# Mutating a minibinder against cork oak Pds5

The target is sister chromatid cohesion protein Pds5 from Quercus suber, possibly a single domain of it.

Target sequence: MTSFDKELEKQLKETGNRLLNPPSSIDDLFILLDEIKNLLTYVEQAPSKLMRDALLPLVKALITNKLLRNAEMDMKISVVSCITEITRITAPDTPYKDEQMKEIFQLIVAAFETLSNLATHSYTKVVSILDTVTKVKLP

Starting binder sequence: MSRRELAEELLRKARKAVIEFERFFDSNPGFWAEADLPDDDDDDDRREVRRILKKFLAFRKWIYWWFVVRPD

Folding the sequences together gives this model.
């Protein structure tokens, strides 16, 4: 295990624990989710047990009602962007129950429905979700 | 709702989103004007549409596998 992997595991655990008790500021929450998305992009598919364990706080935090069912569509897009990376990392398995995966797929579709909206930052983030989907390995 | 019915609902909504996305680009030809670069053959404003459509196909495959093909 490299020093980069050890630092990535540490940062994933720390940001996951922060997300379990999220900042009250909406802007700070967006910043945290963007940081988490960036960290997740470095995680290779079929990760080691140590890396899977480092992801557990994030796995738990991302599906909480406060995040997954936030009324703001931009927040939902940021949250599901992170969840989609987790599904890429764990594919073809998932840490989520079928009911949770149903809700995740519904949110991905809702994000896709915003592509006809000209909001530039939302467009880029939704395209990022689509890019992650292309990397989900199926058996 | 059954797994098959849920998959069909999700795919219907995704297909509708693709259609609306395509109609948006067809109705807004200037949307890509600033991204317009010299191209080798065809209309550049369709390159982004093809790129997005390819990604929707990957999503369709994932939904089909998850709800229809996947065991248990």
């Amino acid at each position: 295990m490299t020093s980069f992997d050890k630092e990535l595991e540490k940062q994933l655990k720390e940001t996951g624990n922060r997300l379990l008790n999220p900042p009250s500021s909406i802007d700070d929450l967006f910043i945290l989710l963007d940081e988490i998305k960036n960290l997740l992009t470095y995680v290779e598919q079929a990760p080691s047990k140590l890396m899977r364990d480092a992801l557990l706080p994030l796995v738990k935090a991302l599906i909480t009602n406060k995040l997954l069912r936030n009324a703001e569509m931009d927040m939902k897009i940021s949250v599901v962007s992170c969840i989609t990376e987790i599904t890429r990392i764990t594919a073809p398995d998932t840490p989520y129950k079928d009911e949770q995966m149903k809700e995740i797929f519904q949110l991905i579709v809702a994000a896709f429905e915003t592509l006809s909206n000209l909001a530039t930052h939302s467009y880029t983030k939704v395209v990022s979700i689509l890019d992650t989907v292309t990397k989900v390995k199926l058996p | 709702m059954s797994r098959r019915e849920l998959a069909e609902e999700l795919l219907r909504k995704a297909r509708k989103a693709v259609i609306e996305f395509e109609r948006f680009f067809d109705s807004n030809p200037g949307f890509w004007a600033e991204a317009d670069l010299p191209d080798d053959d065809d209309d550049d404003d369709r390159r982004e549409v093809r790129r997005i459509l390819k990604k929707f196909l990957a999503f369709r495959k994932w939904i089909y596998w998850w709800f229809v093909v996947r065991p248990d």

All structures and binding outcomes here are computed predictions, not measurements.

## 1. Ala58Ile

Is Ala58Ile predicted to make the binder less effective? No, about equally effective. In the binder's third helix, alanine and isoleucine both rest against the target's Thr134, so the added bulk finds no new partner. The starting sequence remains the working design.

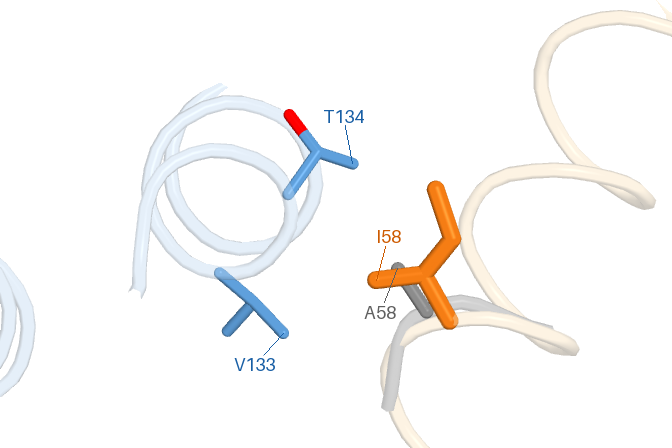
Ala58Ile beside the target's Val133 and Thr134, with the old side chain gray, the new one orange and target residues blue. In every panel, a dashed line is a polar contact in that particular model; the discussion ignores those that don't recur across predictions.

## 2. Arg70Trp

Relative to the working design, is the Arg70Trp variant a tighter or a looser binder in the prediction? Looser. Arg70, in the binder's tail, forms a salt bridge with the target's Asp98, while uncharged tryptophan only grazes Pro92, Asp93 and Thr94. The binder's Arg3 takes over the bridge, apparently without making up the loss. Arg70 stays.

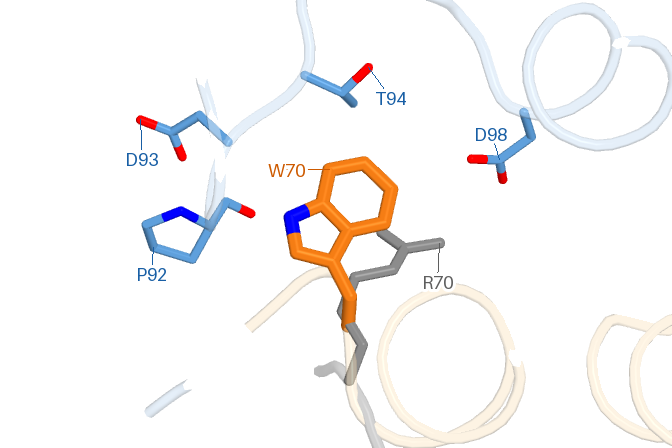
Arg70Trp with the target's Pro92, Asp93, Thr94 and Asp98.

## 3. Arg51Lys

Does Arg51Lys improve predicted binding? No, it stays about the same. Arg51, in the third helix, only brushes the target's Asp131, and lysine keeps the charge but makes no steady contact. Little seems to be at stake, and Arg51 is kept.

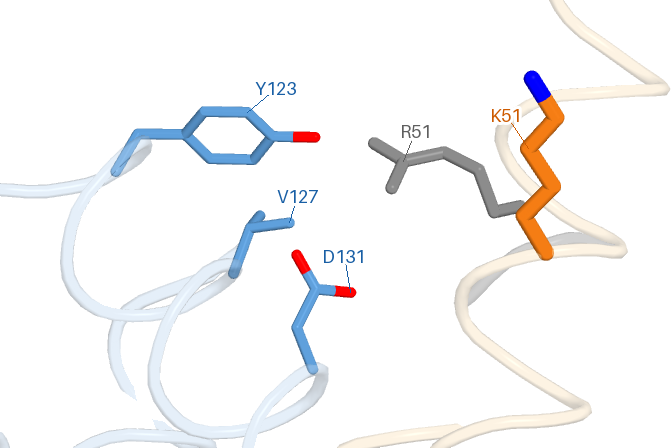
Arg51Lys near the target's Tyr123, Val127 and Asp131.

## 4. Ile63Tyr

Does Ile63Tyr compromise predicted binding? Yes, severely. Ile63, in the third helix, lies against the target's Phe105. With tyrosine, the binder cannot be placed reliably, so there are no new contacts to compare. The larger ring and its polar hydroxyl may not fit. The mutation is dropped.

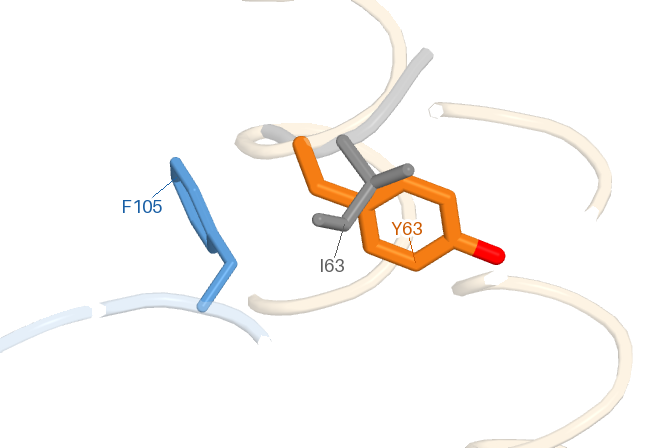
Ile63Tyr beside the target's Phe105.

## 5. Ile63Gly

Is Ile63Gly expected to make the binder less effective? Yes, far less, and again its placement is uncertain. Glycine removes the side chain that meets the target's Phe105 and tends to destabilize helices. Together with the tyrosine result, this suggests a need for a medium-sized hydrophobic residue. Ile63 stays.

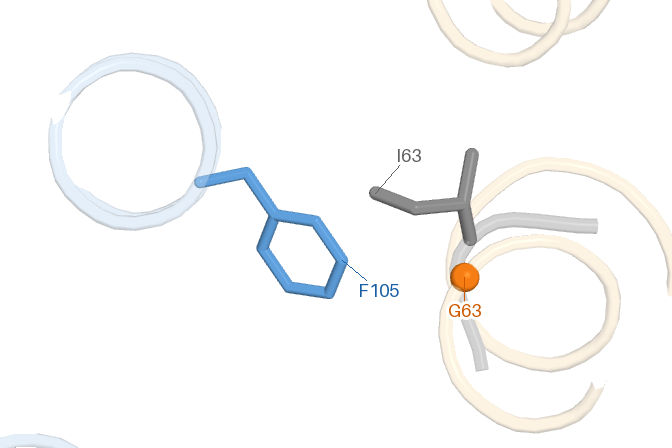
Ile63Gly beside the target's Phe105.

## 6. Ala17Tyr

Is the Ala17Tyr variant modelled as tighter or looser? Much looser. In the first helix, tyrosine touches the target's Phe112 and Glu113 just as alanine does, but the binder's Phe24 loses the target's Ser116, and its Trp62 loses Ile108. The ring probably wedges apart surfaces that alanine lets sit close. Ala17 is retained.

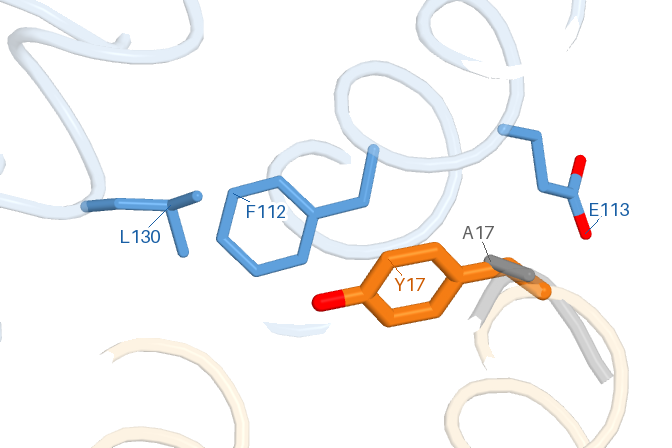
Ala17Tyr with the target's Phe112, Glu113 and Leu130.

## 7. Ile52Glu

Does Ile52Glu help the binder in the prediction? No, it binds worse. Ile52, in the third helix, lightly touches the target's Tyr123, Val127 and Leu130, and glutamate brushes only the latter two. The binder's Trp32 also loses Tyr123, and its Leu10 loses Phe105. A charge likely sits poorly in these hydrophobic surroundings, so Ile52 stays.

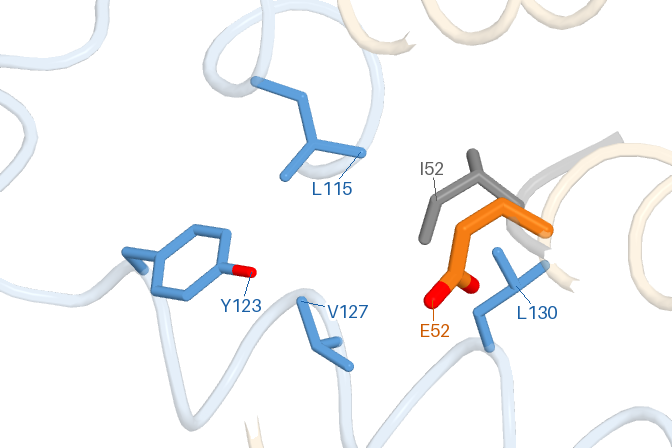
Ile52Glu with the target's Leu115, Tyr123, Val127 and Leu130.

## 8. Glu20His

Does Glu20His weaken predicted binding? Yes, it does. Glu20, in the first helix, just reaches the target's Ser116, whereas histidine makes fuller contact with it. The contacts do not explain the decline, and the mutation is set aside.

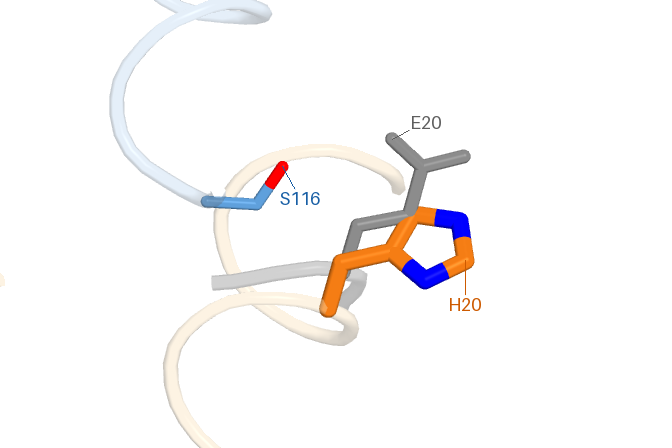
Glu20His beside the target's Ser116.

## 9. Trp66Asn

Does Trp66Asn leave the binder less effective in the model? Yes, far less. Late in the third helix, Trp66 spans the target's Thr94, Met101 and Phe105, but small, polar asparagine reaches only Phe105. The binder's Trp65 gains a hydrogen bond to the backbone of the target's Pro92, and its Arg3 a salt bridge to Asp98, yet these seem poor substitutes for the broad ring. Trp66 stays.

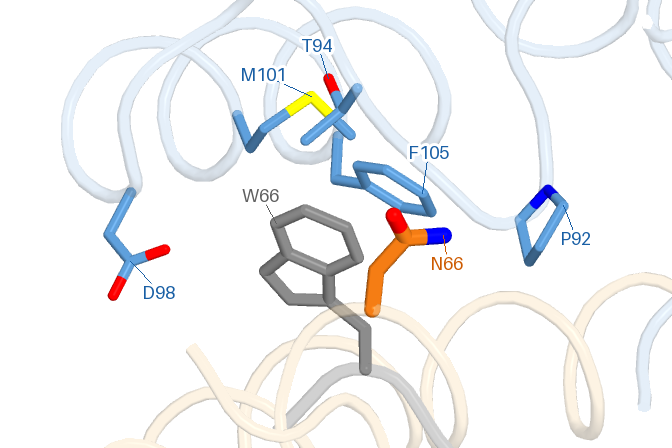
Trp66Asn with the target's Pro92, Thr94, Asp98, Met101 and Phe105.

## 10. Phe59Leu

Is the Phe59Leu variant predicted to be tighter or looser? Tighter. Midway along the third helix, Phe59 contacts the target's Phe105, Ile108, Val109, Phe112 and Val133. Leucine keeps only Ile108 and Val133, but the binder's Ala14, Val18 and Ile52 now all meet the target's Phe112. The smaller side chain may let its neighbors settle closer, outweighing a few lost contacts. This variant becomes the working design.

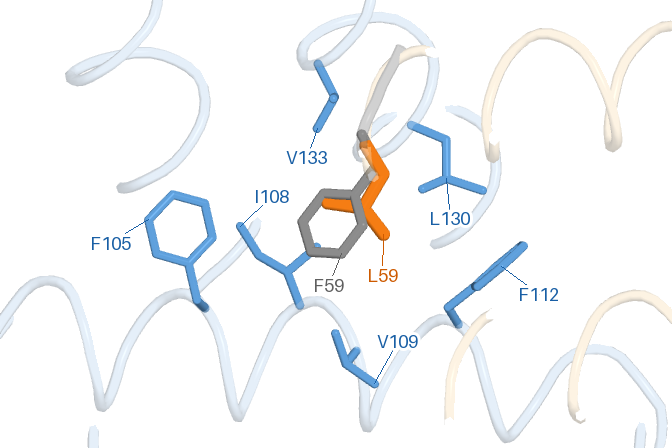
Phe59Leu among the target's Phe105, Ile108, Val109, Phe112, Leu130 and Val133.

## 11. Phe21Arg

Does Phe21Arg raise predicted affinity? No, it lowers it. Phe21, in the first helix, leans on the target's Leu115. Arginine hydrogen-bonds to that residue's backbone and to Tyr123, and also touches Leu118, while the binder's Ile52 loses Leu115. The new bonds may not repay the cost of putting a charge in a greasy patch. Phe21 is kept.

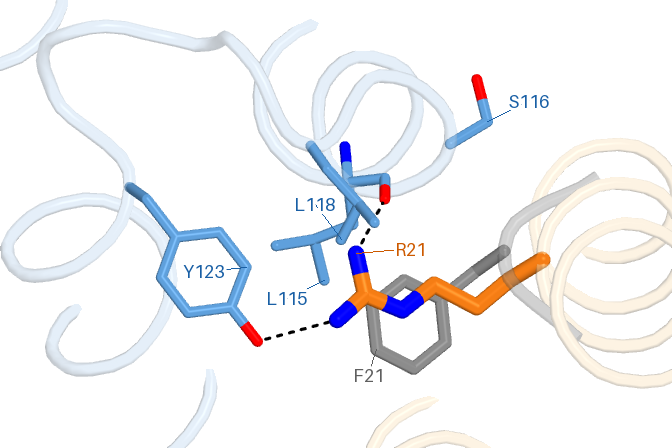
Phe21Arg with the target's Leu115, Ser116, Leu118 and Tyr123.

## 12. Lys55Met

Does Lys55Met compromise binding in the prediction? No, it is an improvement. Lys55, in the third helix, touches the target's Leu130 and forms a salt bridge with Asp131. Methionine gives up the bridge but lies across Val127, Leu130, Asp131 and Thr134, and the binder's Leu59 gains the target's Phe112 as its Ala14 loses it. Nonpolar coverage appears to be worth more here than the charge pair. Met55 joins Leu59 in the working design.

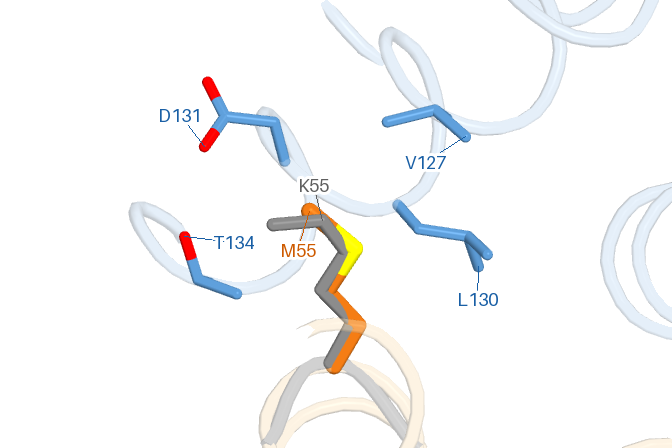
Lys55Met with the target's Val127, Leu130, Asp131 and Thr134.

## 13. Leu6Ser

Is Leu6Ser predicted to make the binder less effective? Yes, far less. Early in the first helix, Leu6 rests on the target's Lys102, which serine scarcely reaches. Farther away, the binder's Phe21 loses the target's Tyr123, and its Leu59 loses Phe112. Leucine may both cover the lysine's hydrocarbon stem and steady the helix. Leu6 stays.

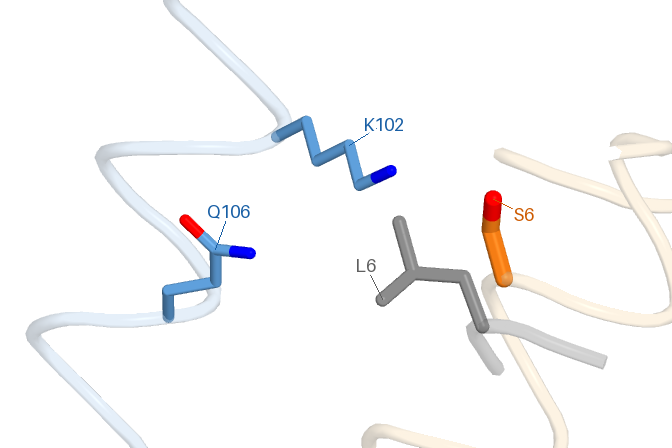
Leu6Ser near the target's Lys102 and Gln106.

## 14. Lys13Glu

Is the Lys13Glu variant computed to be tighter or looser? Neither; it roughly matches the working design. Lys13, in the first helix, lies against the target's Glu113, while glutamate hydrogen-bonds to Gln106 instead. The binder's Glu9 gains a salt bridge with the target's Lys102, but its Val18 loses Phe112. Such trades seem to cancel, and Lys13 remains.

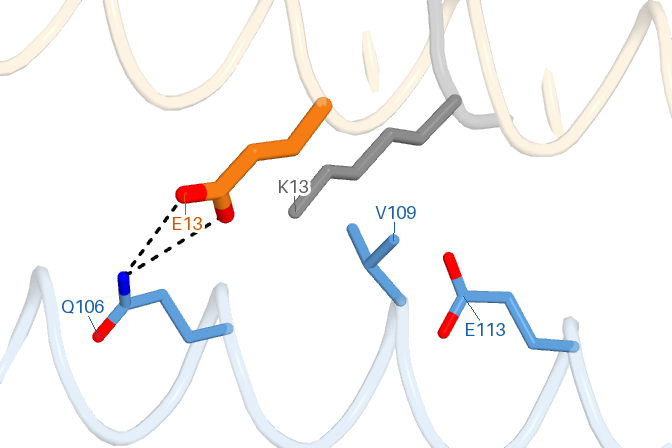
Lys13Glu with the target's Gln106, Val109 and Glu113.

## 15. Ala14Leu

Does Ala14Leu strengthen predicted binding? No, it weakens it. In the first helix, leucine presses against the target's Val109 and Phe112, which alanine only skims. However, the binder's Phe21, Phe24 and Leu59 lose the target's Tyr123, Ser116 and Phe112, respectively. As at position 17, bulk probably props the interface open. Ala14 stays.

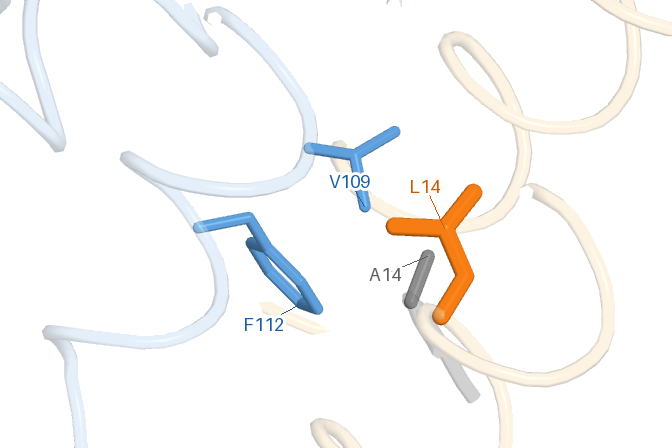
Ala14Leu beside the target's Val109 and Phe112.

## 16. Asp36Trp

Does Asp36Trp harm predicted binding? No, it is about level. Neither residue makes steady contact with the target from this binder loop, so the large ring has nothing to cover. The mutation is not carried forward.

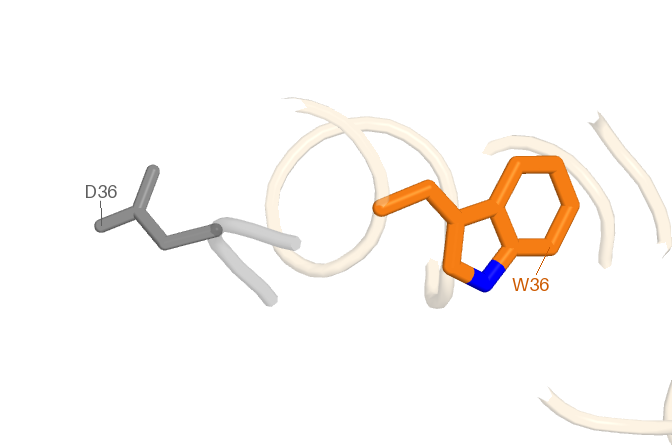
Asp36Trp, with the old binder laid onto the new pose and no target residue close enough to draw.

## 17. Leu10Val

Is Leu10Val expected to make the binder less effective? No, about equally effective. In the first helix, Leu10 contacts the target's Gln106 and Val109, whereas valine meets Lys102, Phe105 and Gln106. The binder's Arg3 and Glu9 gain salt bridges, while its Val18, Phe21 and Ala58 lose hydrophobic contacts, in what looks like an even exchange. Leu10 is kept.

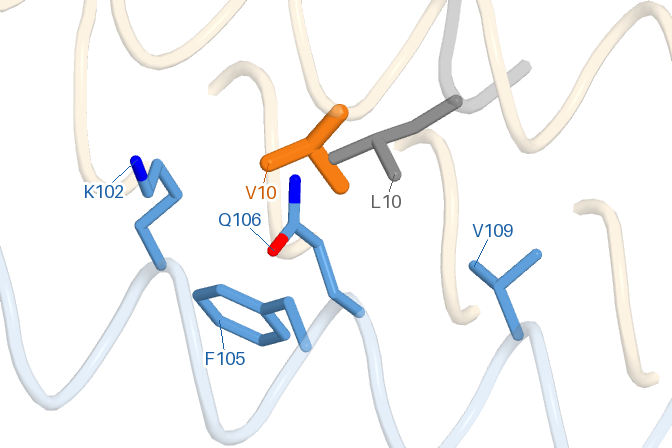
Leu10Val with the target's Lys102, Phe105, Gln106 and Val109.

## 18. Arg3Lys

Is the Arg3Lys variant tighter or looser in the model? Neither, to any clear degree. At the start of the first helix, Arg3 has no steady partner, while lysine forms a salt bridge with the target's Asp98. The binder's Arg70 already pairs with that aspartate, which may be why the bridge adds little. Arg3 remains.

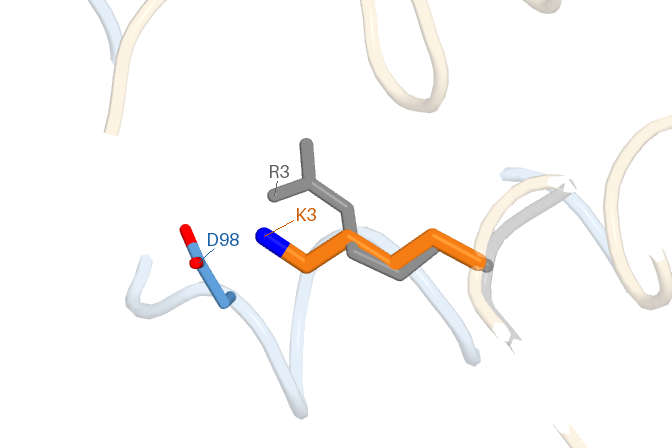
Arg3Lys beside the target's Asp98.

## 19. Phe24Lys

Does Phe24Lys improve predicted binding? No, it stays about the same. Late in the first helix, Phe24 touches the target's Ser116 and Leu118, and lysine keeps only Ser116. This spot is probably exposed enough to tolerate a charge. The working design keeps Phe24.

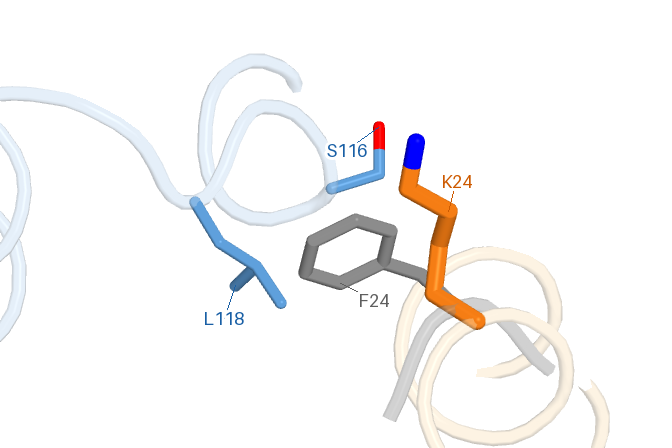
Phe24Lys with the target's Ser116 and Leu118.

## The best design

The best design carries Phe59Leu and Lys55Met. It is predicted to bind far better than the starting design, with a confidently modelled interface.

Final binder sequence: MSRRELAEELLRKARKAVIEFERFFDSNPGFWAEADLPDDDDDDDRREVRRILKMFLALRKWIYWWFVVRPD

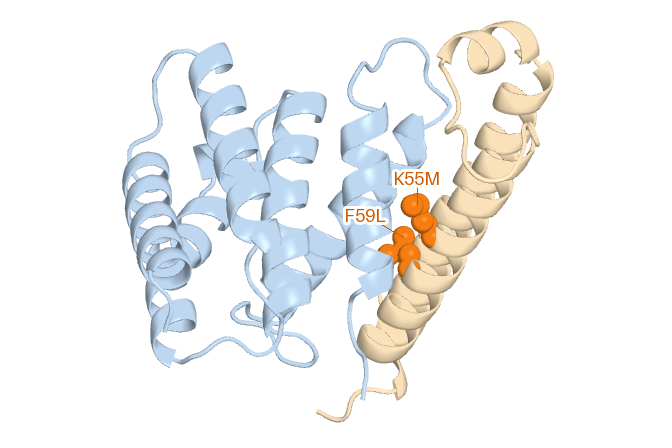
The whole final complex, with the target pale blue, the binder pale orange and the side chains that differ from the start as orange spheres.

## What this target wants from a binder

The predictions favor a close hydrophobic fit by the binder's first and third helices. On the third, they prefer methionine at 55 over the target's Val127 and Leu130, leucine at 59 against Ile108, Phe112 and Val133, isoleucine at 63 against Phe105, and tryptophan at 66 across Thr94, Met101 and Phe105. The binder's Trp62 also makes broad contact, though no variant tests it.

On the first helix, they favor leucine at 6 against the target's Lys102, small alanines at 14 and 17 facing Phe112, and phenylalanine at 21 against Leu115 and Tyr123. In the binder's tail, they favor Arg70 paired with the target's Asp98. Binder positions 3, 10, 13, 24, 36, 51 and 58 tolerate the substitutions tried.

The predictions argue against bulk at binder positions 14 and 17, charge at 21 and 52, histidine at 20, small polar residues at 6 and 66, and tyrosine or glycine at 63. They reward side chains that let the whole surface fit, even when that costs a local contact or a salt bridge.